# Shaping a nanobody around a helical glutamate

A glutamate projected from a helix near the end of the target, a STAS/SEC14 domain-containing protein from Corallincola, setting a negative charge beside a run of nonpolar side chains. Structures and outcomes alike were computed, with binding judged from models of each complex rather than measured.

Target sequence: MEPHGYVELSWHDQLLTVIANESFNCEGIEQGVAQSVTAIEHRACDEFVRLEVLGEQVMTTRQGIELITAHYRWCLQHGAKAIAVVSPNANMFGHLFESLSVEPRFGIFKNQQQALVWLEQHLSTPSA

Starting nanobody, numbered sequentially along the chain: EVQLVESGGGLVQAGGSLRLSCVASGIIINKDLAAWYRQPPGNERDWVATIFRRAPFYADSVKGRFTVSRDNAKNTLYLQMNSLEPEDTATYYCWDLQNEIWGQGTLVTVSS

The two are predicted to dock like this:
């Protein structure tokens, strides 16, 4: 099946920003994960934080959620100090990412400024 | 004690431009995250723009018209405001995450 759904990735110092504005099938999630792995492996910094900016129409399958969940865990093992998901549908994503609810380095927000403040606080905290 | 002092406000006609400055006194301004907020008369304080390290972020209402920047050598945060509209009338405050403090604000009035 052809991939559906596209992400835009950008680096600013220690910030990886990922923007999505459409729905994803599993093939689209797999393509986005591959782009993300490449961006992280070629980064200039040791530690970073990740900002996911999700538009109102962003949705995916249950399998897609499992794939991105695994990728978020991979990021936390490969230099990410925190991951923030920003969405108008934050309550829905809270349910979808319930398995990450115990992870203090993962957060879901409706408000982008709150997410940025939270991410900076994690960057300022020394690594264990 | 840390102080943030905003300046550059004033009266400007719609379509005009202003540049606001925020100078930190007694400390180095937070190079990691600093922000501009505004409070329209009789309304709640609204977020305007944030600079996160070198990445700028903007509220939808000001995207494309406002530019946030920082000059570390001068310990100063800037807000360049272009294409001003009467709805931009507000007291503008800078905010520093590390010290969790606000300035006293600078008034911007945009007339028709």
């Amino acid at each position: 099946m052809e991939p559906h759904g596209y992400v835009e990735l950008s680096w600013h110092d220690q910030l990886l920003t990922v923007i999505a504005n459409e729905s994803f099938n599993c093939e689209g999630i797999e393509q986005g994960v591959a782009q993300s792995v490449t961006a992280i492996e070629h980064r200039a910094c040791d530690e970073f934080v990740r900002l996911e900016v999700l538009g109102e129409q962003v949705m995916t399958t249950r399998q897609g959620i499992e794939l991105i969940t695994a990728h978020y865990r991979w990021c936390l093992q490969h230099g990410a100090k925190a991951i923030a998901v920003v969405s108008p549908n934050a309550n829905m994503f809270g349910h979808l990412f319930e398995s990450l609810s115990v992870e203090p380095r993962f957060g879901i927000f409706k408000n982008q400024q709150q997410a940025l403040v939270w991410l900076e606080q994690h960057l300022s905290t020394p690594s264990a | 004690e840390v102080q943030l002092v905003e300046s550059g406000g004033g009266l400007v006609q719609a379509g005009g431009s202003l540049r606001l400055s925020c100078v930190a006194s007694g400390i180095i301004i937070n190079k990691d995250l600093a922000a501009w907020y505004r409070q329209p008369p009789g309304n709640e304080r609204d977020w305007v723009a944030t600079i996160f390290r070198r990445a700028p972020f903007y509220a939808d209402s000001v995207k494309g018209r406002f530019t946030v920047s920082r000059d570390n050598a001068k310990n100063t945060l800037y807000l360049q405001m272009n294409s001003l509209e009467p709805e931009d009338t507000a007291t503008y405050y800078c905010w520093d995450l590390q010290n969790e403090i606000w300035g006293q604000g600078t008034l911007v009035t945009v007339s028709s």

The target's glutamate, E120, shared its helix with Q113, L116, V117 and L119, with loops at D13–Q14 and L123–P126 nearby. Each mutant was built from, and compared with, the best design so far, called the working design.

## 1. Positions 33 and 54

Replacing L with M at position 33 and R with H at 54 spared predicted affinity, and the working design stood. In CDR1, the flexible, nonpolar M33 covered target L116, V117 and E120 as leucine had. In CDR2, H54 gained a hydrogen bond to target D13, but neighbouring R53 lost one to target Q14.

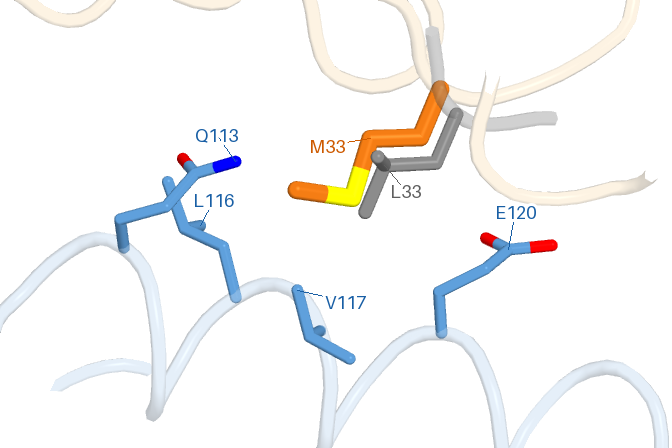
L to M at position 33 beside target L116, V117 and E120, with the old side chain gray, the new orange and target residues blue. Here and below, any dashes link polar atoms that lie close in one sampled model; the discussion ignores those that don't recur across predictions.

## 2. Positions 33, 35, 50 and 95

With L to R at position 33, A to Q at 35, T to L at 50 and W to S at 95, predicted binding trailed that of the working design. R33 traded nonpolar packing for a salt bridge to target E120, and the small S95 lost tryptophan's contact with target V117. Q35 bonded to target Q113, but the hydrogen bonds from binder positions 47 and 50 disappeared. The new polar contacts apparently could not repay these losses.

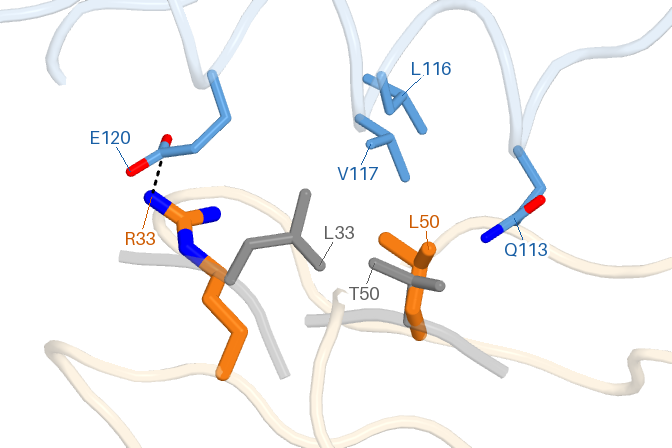
L to R at position 33 and T to L at 50, with target Q113, L116, V117 and E120.

## 3. Positions 32 and 54

Once the binder acquired D to H at position 32 and R to S at 54, the complex was predicted to be far more stable, and this mutant became the working design. D32 had held a negative charge against target E120, whereas H32 hydrogen-bonded to both E120 and S124. R54 had only grazed the target, but S54 bonded to its D13 through side chain and backbone. Relieved repulsion and a closer loop fit could each have contributed.

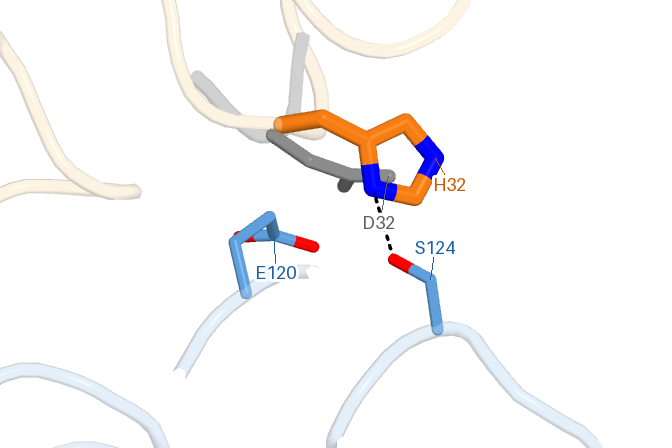
D to H at position 32, with target E120 and S124.

## 4. Positions 33, 50, 52 and 97

When L to I at position 33, T to Q at 50, F to Y at 52 and L to M at 97 were modelled, the complex was greatly destabilized. No reliable arrangement emerged, so the new contacts were unknown. All the original residues had touched the target helix, with F52 reaching across L15, V49, L116, L119, E120 and L123, but no single replacement could be blamed.

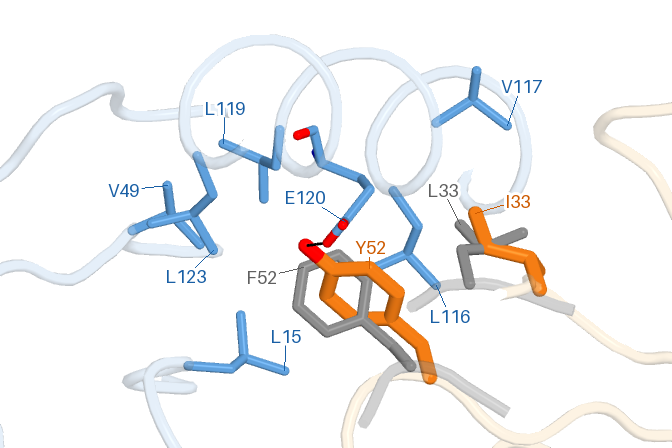
F to Y at position 52 and L to I at 33, with target L15, L116, V117 and L119.

## 5. Positions 28, 31, 97 and 98

The predicted outcome of I to T at position 28, K to G at 31, L to K at 97 and Q to R at 98 was a more stable complex, and all were carried forward. Positions 28 and 31 made no steady contact before or after. In CDR3, K97 preserved leucine's packing on target V117 and E120, while R98 brushed target T125. H32 lost its bond to target E120. Added positive charge near the glutamate may have helped, though the contacts did not explain the gain.

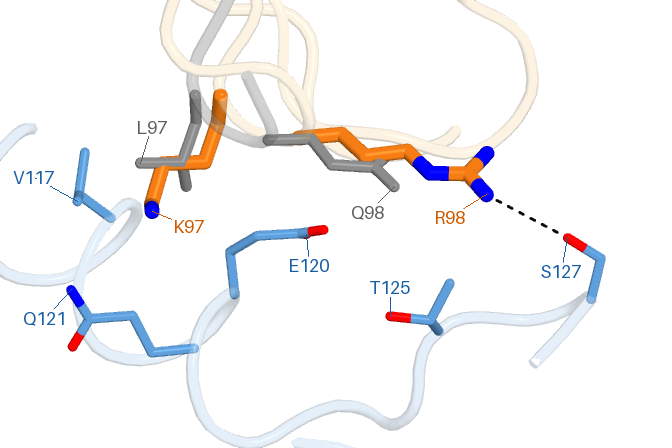
L to K at position 97 and Q to R at 98, with target V117, E120 and T125.

## 6. Position 54

According to the structural model, S to H at position 54 decreased binding, so serine stayed. Histidine still hydrogen-bonded to target D13, but the backbone bond and packing on target H12 were lost, as was R53's salt bridge to target E120. A small side chain probably let CDR2 sit closer to this loop.

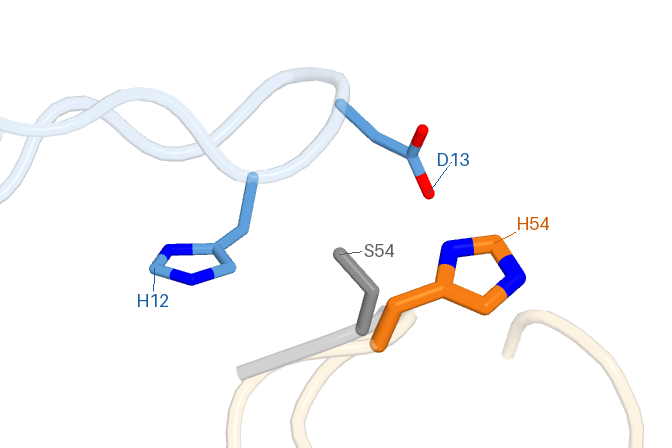
S to H at position 54, with target H12 and D13.

## 7. Positions 52 and 55

Replacing F with N at position 52 and A with T at 55 severely compromised predicted affinity, and the binder could not be placed with confidence. A small polar amide was probably a poor substitute for a ring among the target's leucines, although threonine might also have crowded target H12, where alanine had rested.

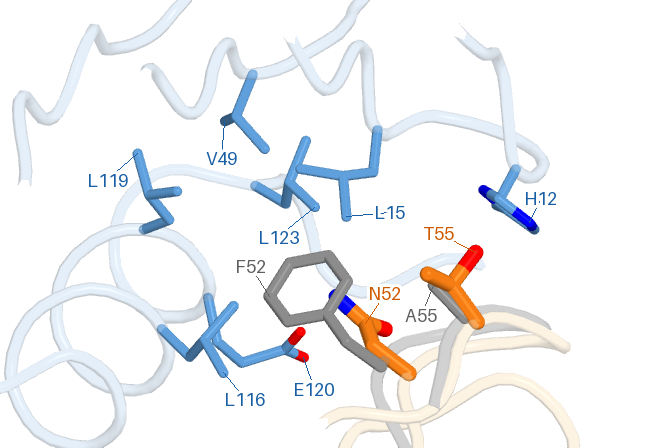
F to N at position 52 and A to T at 55, laid onto the working design's pose near target H12, L15 and L116.

## 8. Positions 32 and 33

Predicted binding by the mutant with H to K at position 32 and L to Y at 33 fell far behind the working design. K32 gave up histidine's packing on target P126 and scarcely reached E120. Y33 retained leucine's partners, but W47 and T50 lost their hydrogen bonds to target Q113, and W95 left target V117. The larger ring may have displaced these neighbours.

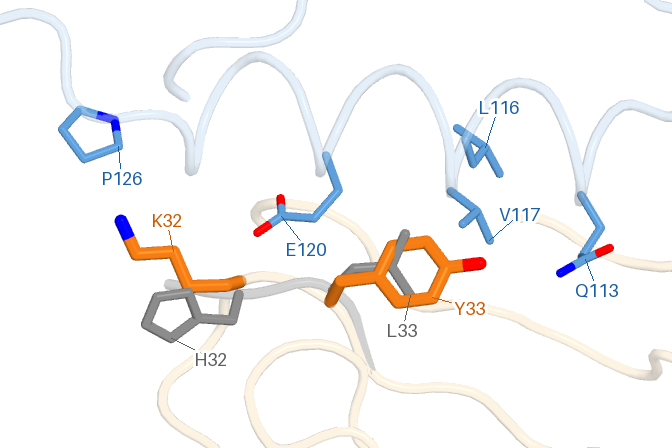
L to Y at position 33 and H to K at 32, with target Q113, V117, E120 and P126.

## 9. Positions 53 and 97

With R to Y at position 53 and K to H at 97, the complex was expected to be about as stable as before, and neither was kept. Y53 lost the salt bridge to target E120 but still bonded to Q14 and spread over H12, L15 and L123. H97 added a hydrogen bond to target E120. These gains seemingly balanced the lost bridge, reduced packing by F52 and the loss of S54's backbone bond.

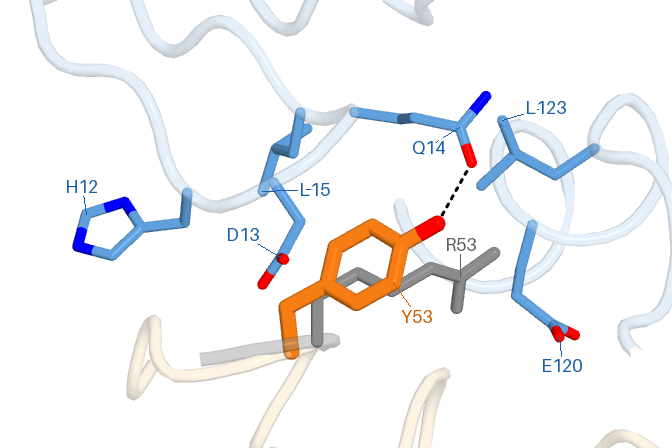
R to Y at position 53, with target H12, Q14, L15, E120 and L123.

## 10. Positions 50 and 98

Modelling T to W at position 50 with R to A at 98 sharply destabilized the complex, leaving its geometry uncertain. T50 had bonded to target Q113 and packed on L116, while R98 had been peripheral. Crowding by the large indole was therefore a plausible but unisolated cause.

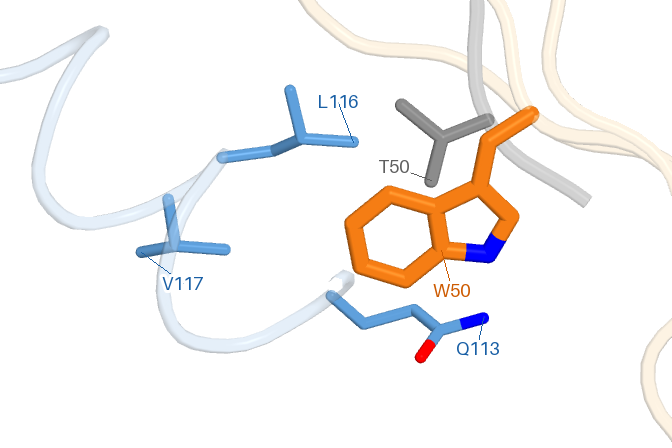
T to W at position 50, with target Q113, L116 and V117.

## 11. Position 34

The computed outcome of A to L at position 34 was a stabilized complex, which became the working design. Neither residue steadily touched the target. Elsewhere, R98 gained a hydrogen bond to the backbone of target L123, and R53 lost its salt bridge to target E120. Leucine may have acted indirectly, adjusting the binder's loops through internal packing.

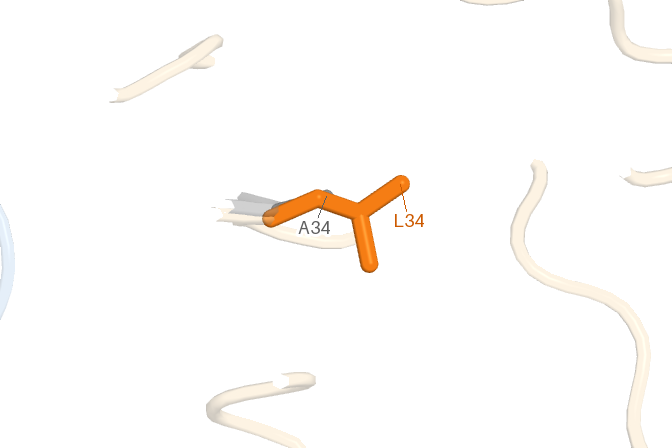
A to L at position 34, with no target residue close enough to be drawn.

## 12. Positions 52 and 55

According to the model, F to Y at position 52 with A to S at 55 greatly decreased binding. No dependable complex was obtained. Each replacement added a hydroxyl, one against the target's largely nonpolar patch and one beside its H12. Burying either without a partner could have been costly.

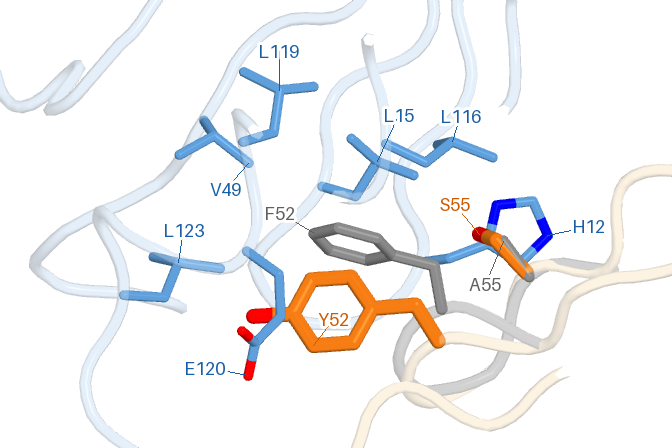
F to Y at position 52 and A to S at 55, laid onto the working design's pose near target H12, L15 and L119.

## 13. Positions 30, 32, 53 and 55

Replacing N with W at position 30, H with Y at 32, R with Y at 53 and A with Y at 55 badly compromised predicted affinity. W30 remained marginal, and Y55 still packed on target H12. Y32 gained contacts along target L123–P126, while Y53 lost arginine's hold on S124 and P126. S54 no longer bonded to target D13, and F52 left target L119, suggesting that the added bulk shifted CDR2.

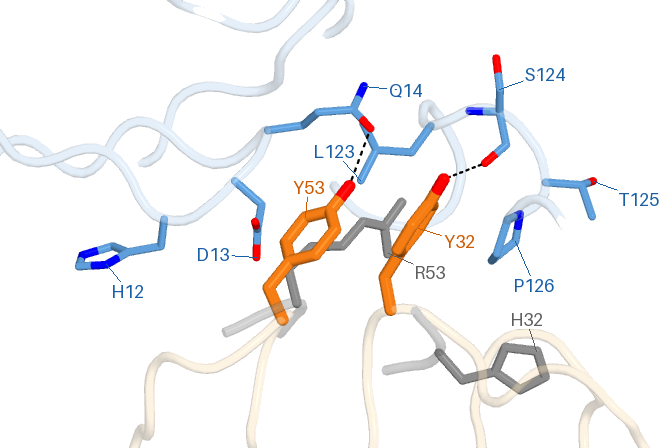
R to Y at position 53 and H to Y at 32, with target D13, Q14, L123, S124 and P126.

## 14. Position 33

Predicted binding with L to I at position 33 trailed the working design by a wide margin. I33 touched the same target residues, L116, V117 and E120, though R98 lost its bond to the backbone of target L123. The contacts hardly explained so large an effect. Since methionine had been tolerated earlier, branching next to the backbone may have been the difficulty.

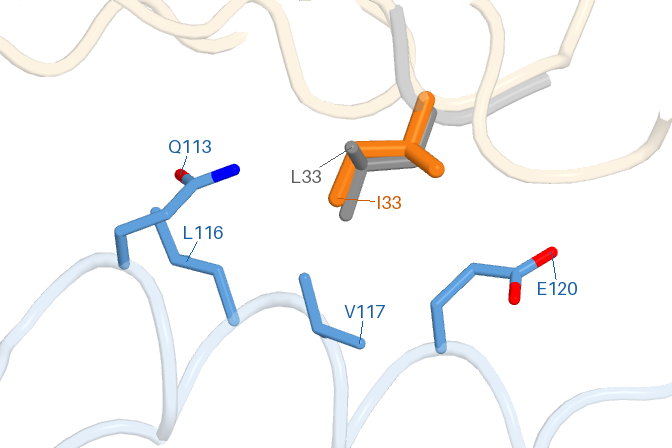
L to I at position 33, with target L116, V117 and E120.

## 15. Positions 35, 53, 55 and 98

Given A to K at position 35, R to F at 53, A to I at 55 and R to F at 98, the complex was expected to be far less stable. Its arrangement was unresolved. Phenylalanines could not reproduce R53's bonds to target Q14 and S124, or R98's to E120, L123 and T125. Larger residues at 35 and 55 may also have crowded target Q113 and H12.

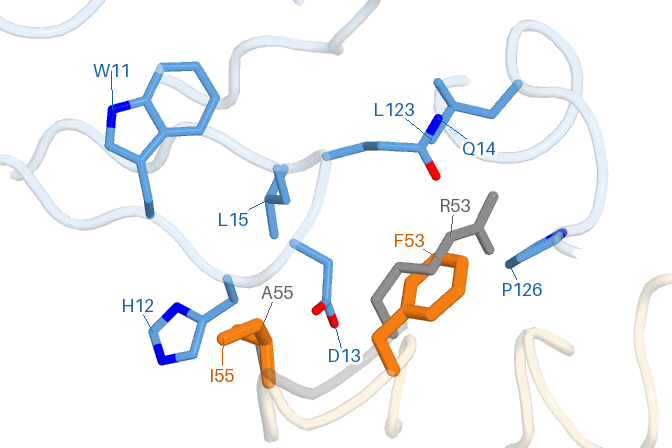
R to F at position 53 and A to I at 55, laid onto the working design's pose near target H12, Q14 and L123.

## 16. Positions 30, 97, 99 and 100

When N to S at position 30, K to R at 97, N to T at 99 and E to D at 100 were modelled, stability was essentially unaffected, and the working design remained. Positions 30, 99 and 100 lay at or beyond the interface edge. R97 and R53 both gained salt bridges to target E120, so further pairing with this glutamate brought no evident net benefit.

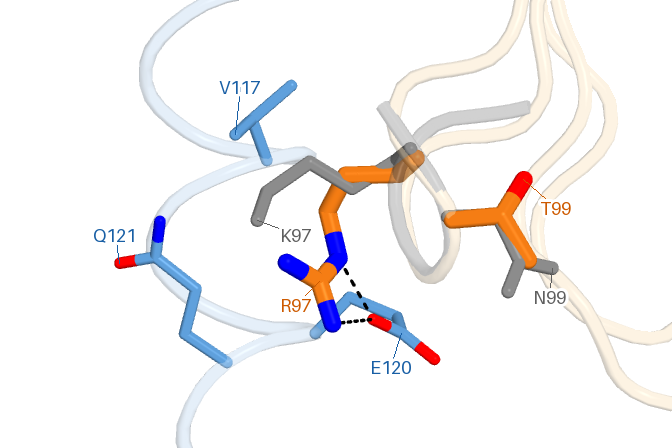
K to R at position 97 and N to T at 99, with target V117, E120 and Q121.

## 17. Position 52

The predicted outcome of F to V at position 52 was a much less stable complex, and phenylalanine was retained. Valine reached only target L116, abandoning L15, V49, L119, E120 and L123, and R98 lost its bond to the L123 backbone. Nonpolar character alone was apparently insufficient without the ring's reach.

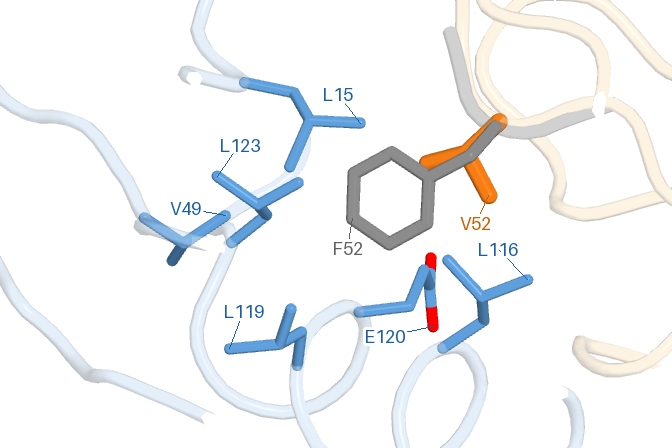
F to V at position 52, with target L15, V49, L116, L119 and L123.

## What the predictions favored

The best design came from mutant 11 and combined T28, G31, H32, L34, S54, K97 and R98. Its interface was modelled with confidence, and its predicted binding far surpassed that of the starting nanobody.

Final sequence: EVQLVESGGGLVQAGGSLRLSCVASGITINGHLLAWYRQPPGNERDWVATIFRSAPFYADSVKGRFTVSRDNAKNTLYLQMNSLEPEDTATYYCWDKRNEIWGQGTLVTVSS

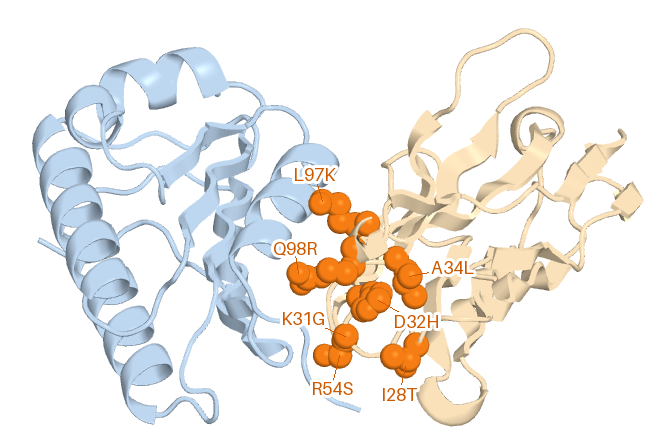
The whole final complex, with the target pale blue, the binder pale orange and side chains differing from the start as orange spheres.

The predictions favored a nonpolar centre, with binder F52 and F57 over target L15 and L116, and binder L33 and W95 against target V117. Around it, binder Y37, W47 and T50 hydrogen-bonded to target Q113, a small S54 engaged target D13, and R53 and R98 supplied long polar side chains for target Q14, E120 and the L123–T125 loop. Leucine at binder position 34 helped without direct contact.

The models argued against shrinking F52 or placing isoleucine at 33. Less certainly, because other replacements accompanied them, they disfavored polar groups at 52, bulk at 50 or 55, and an acid at 32. Target E120 seemed best served by neutral or positive neighbours that left the nonpolar packing intact.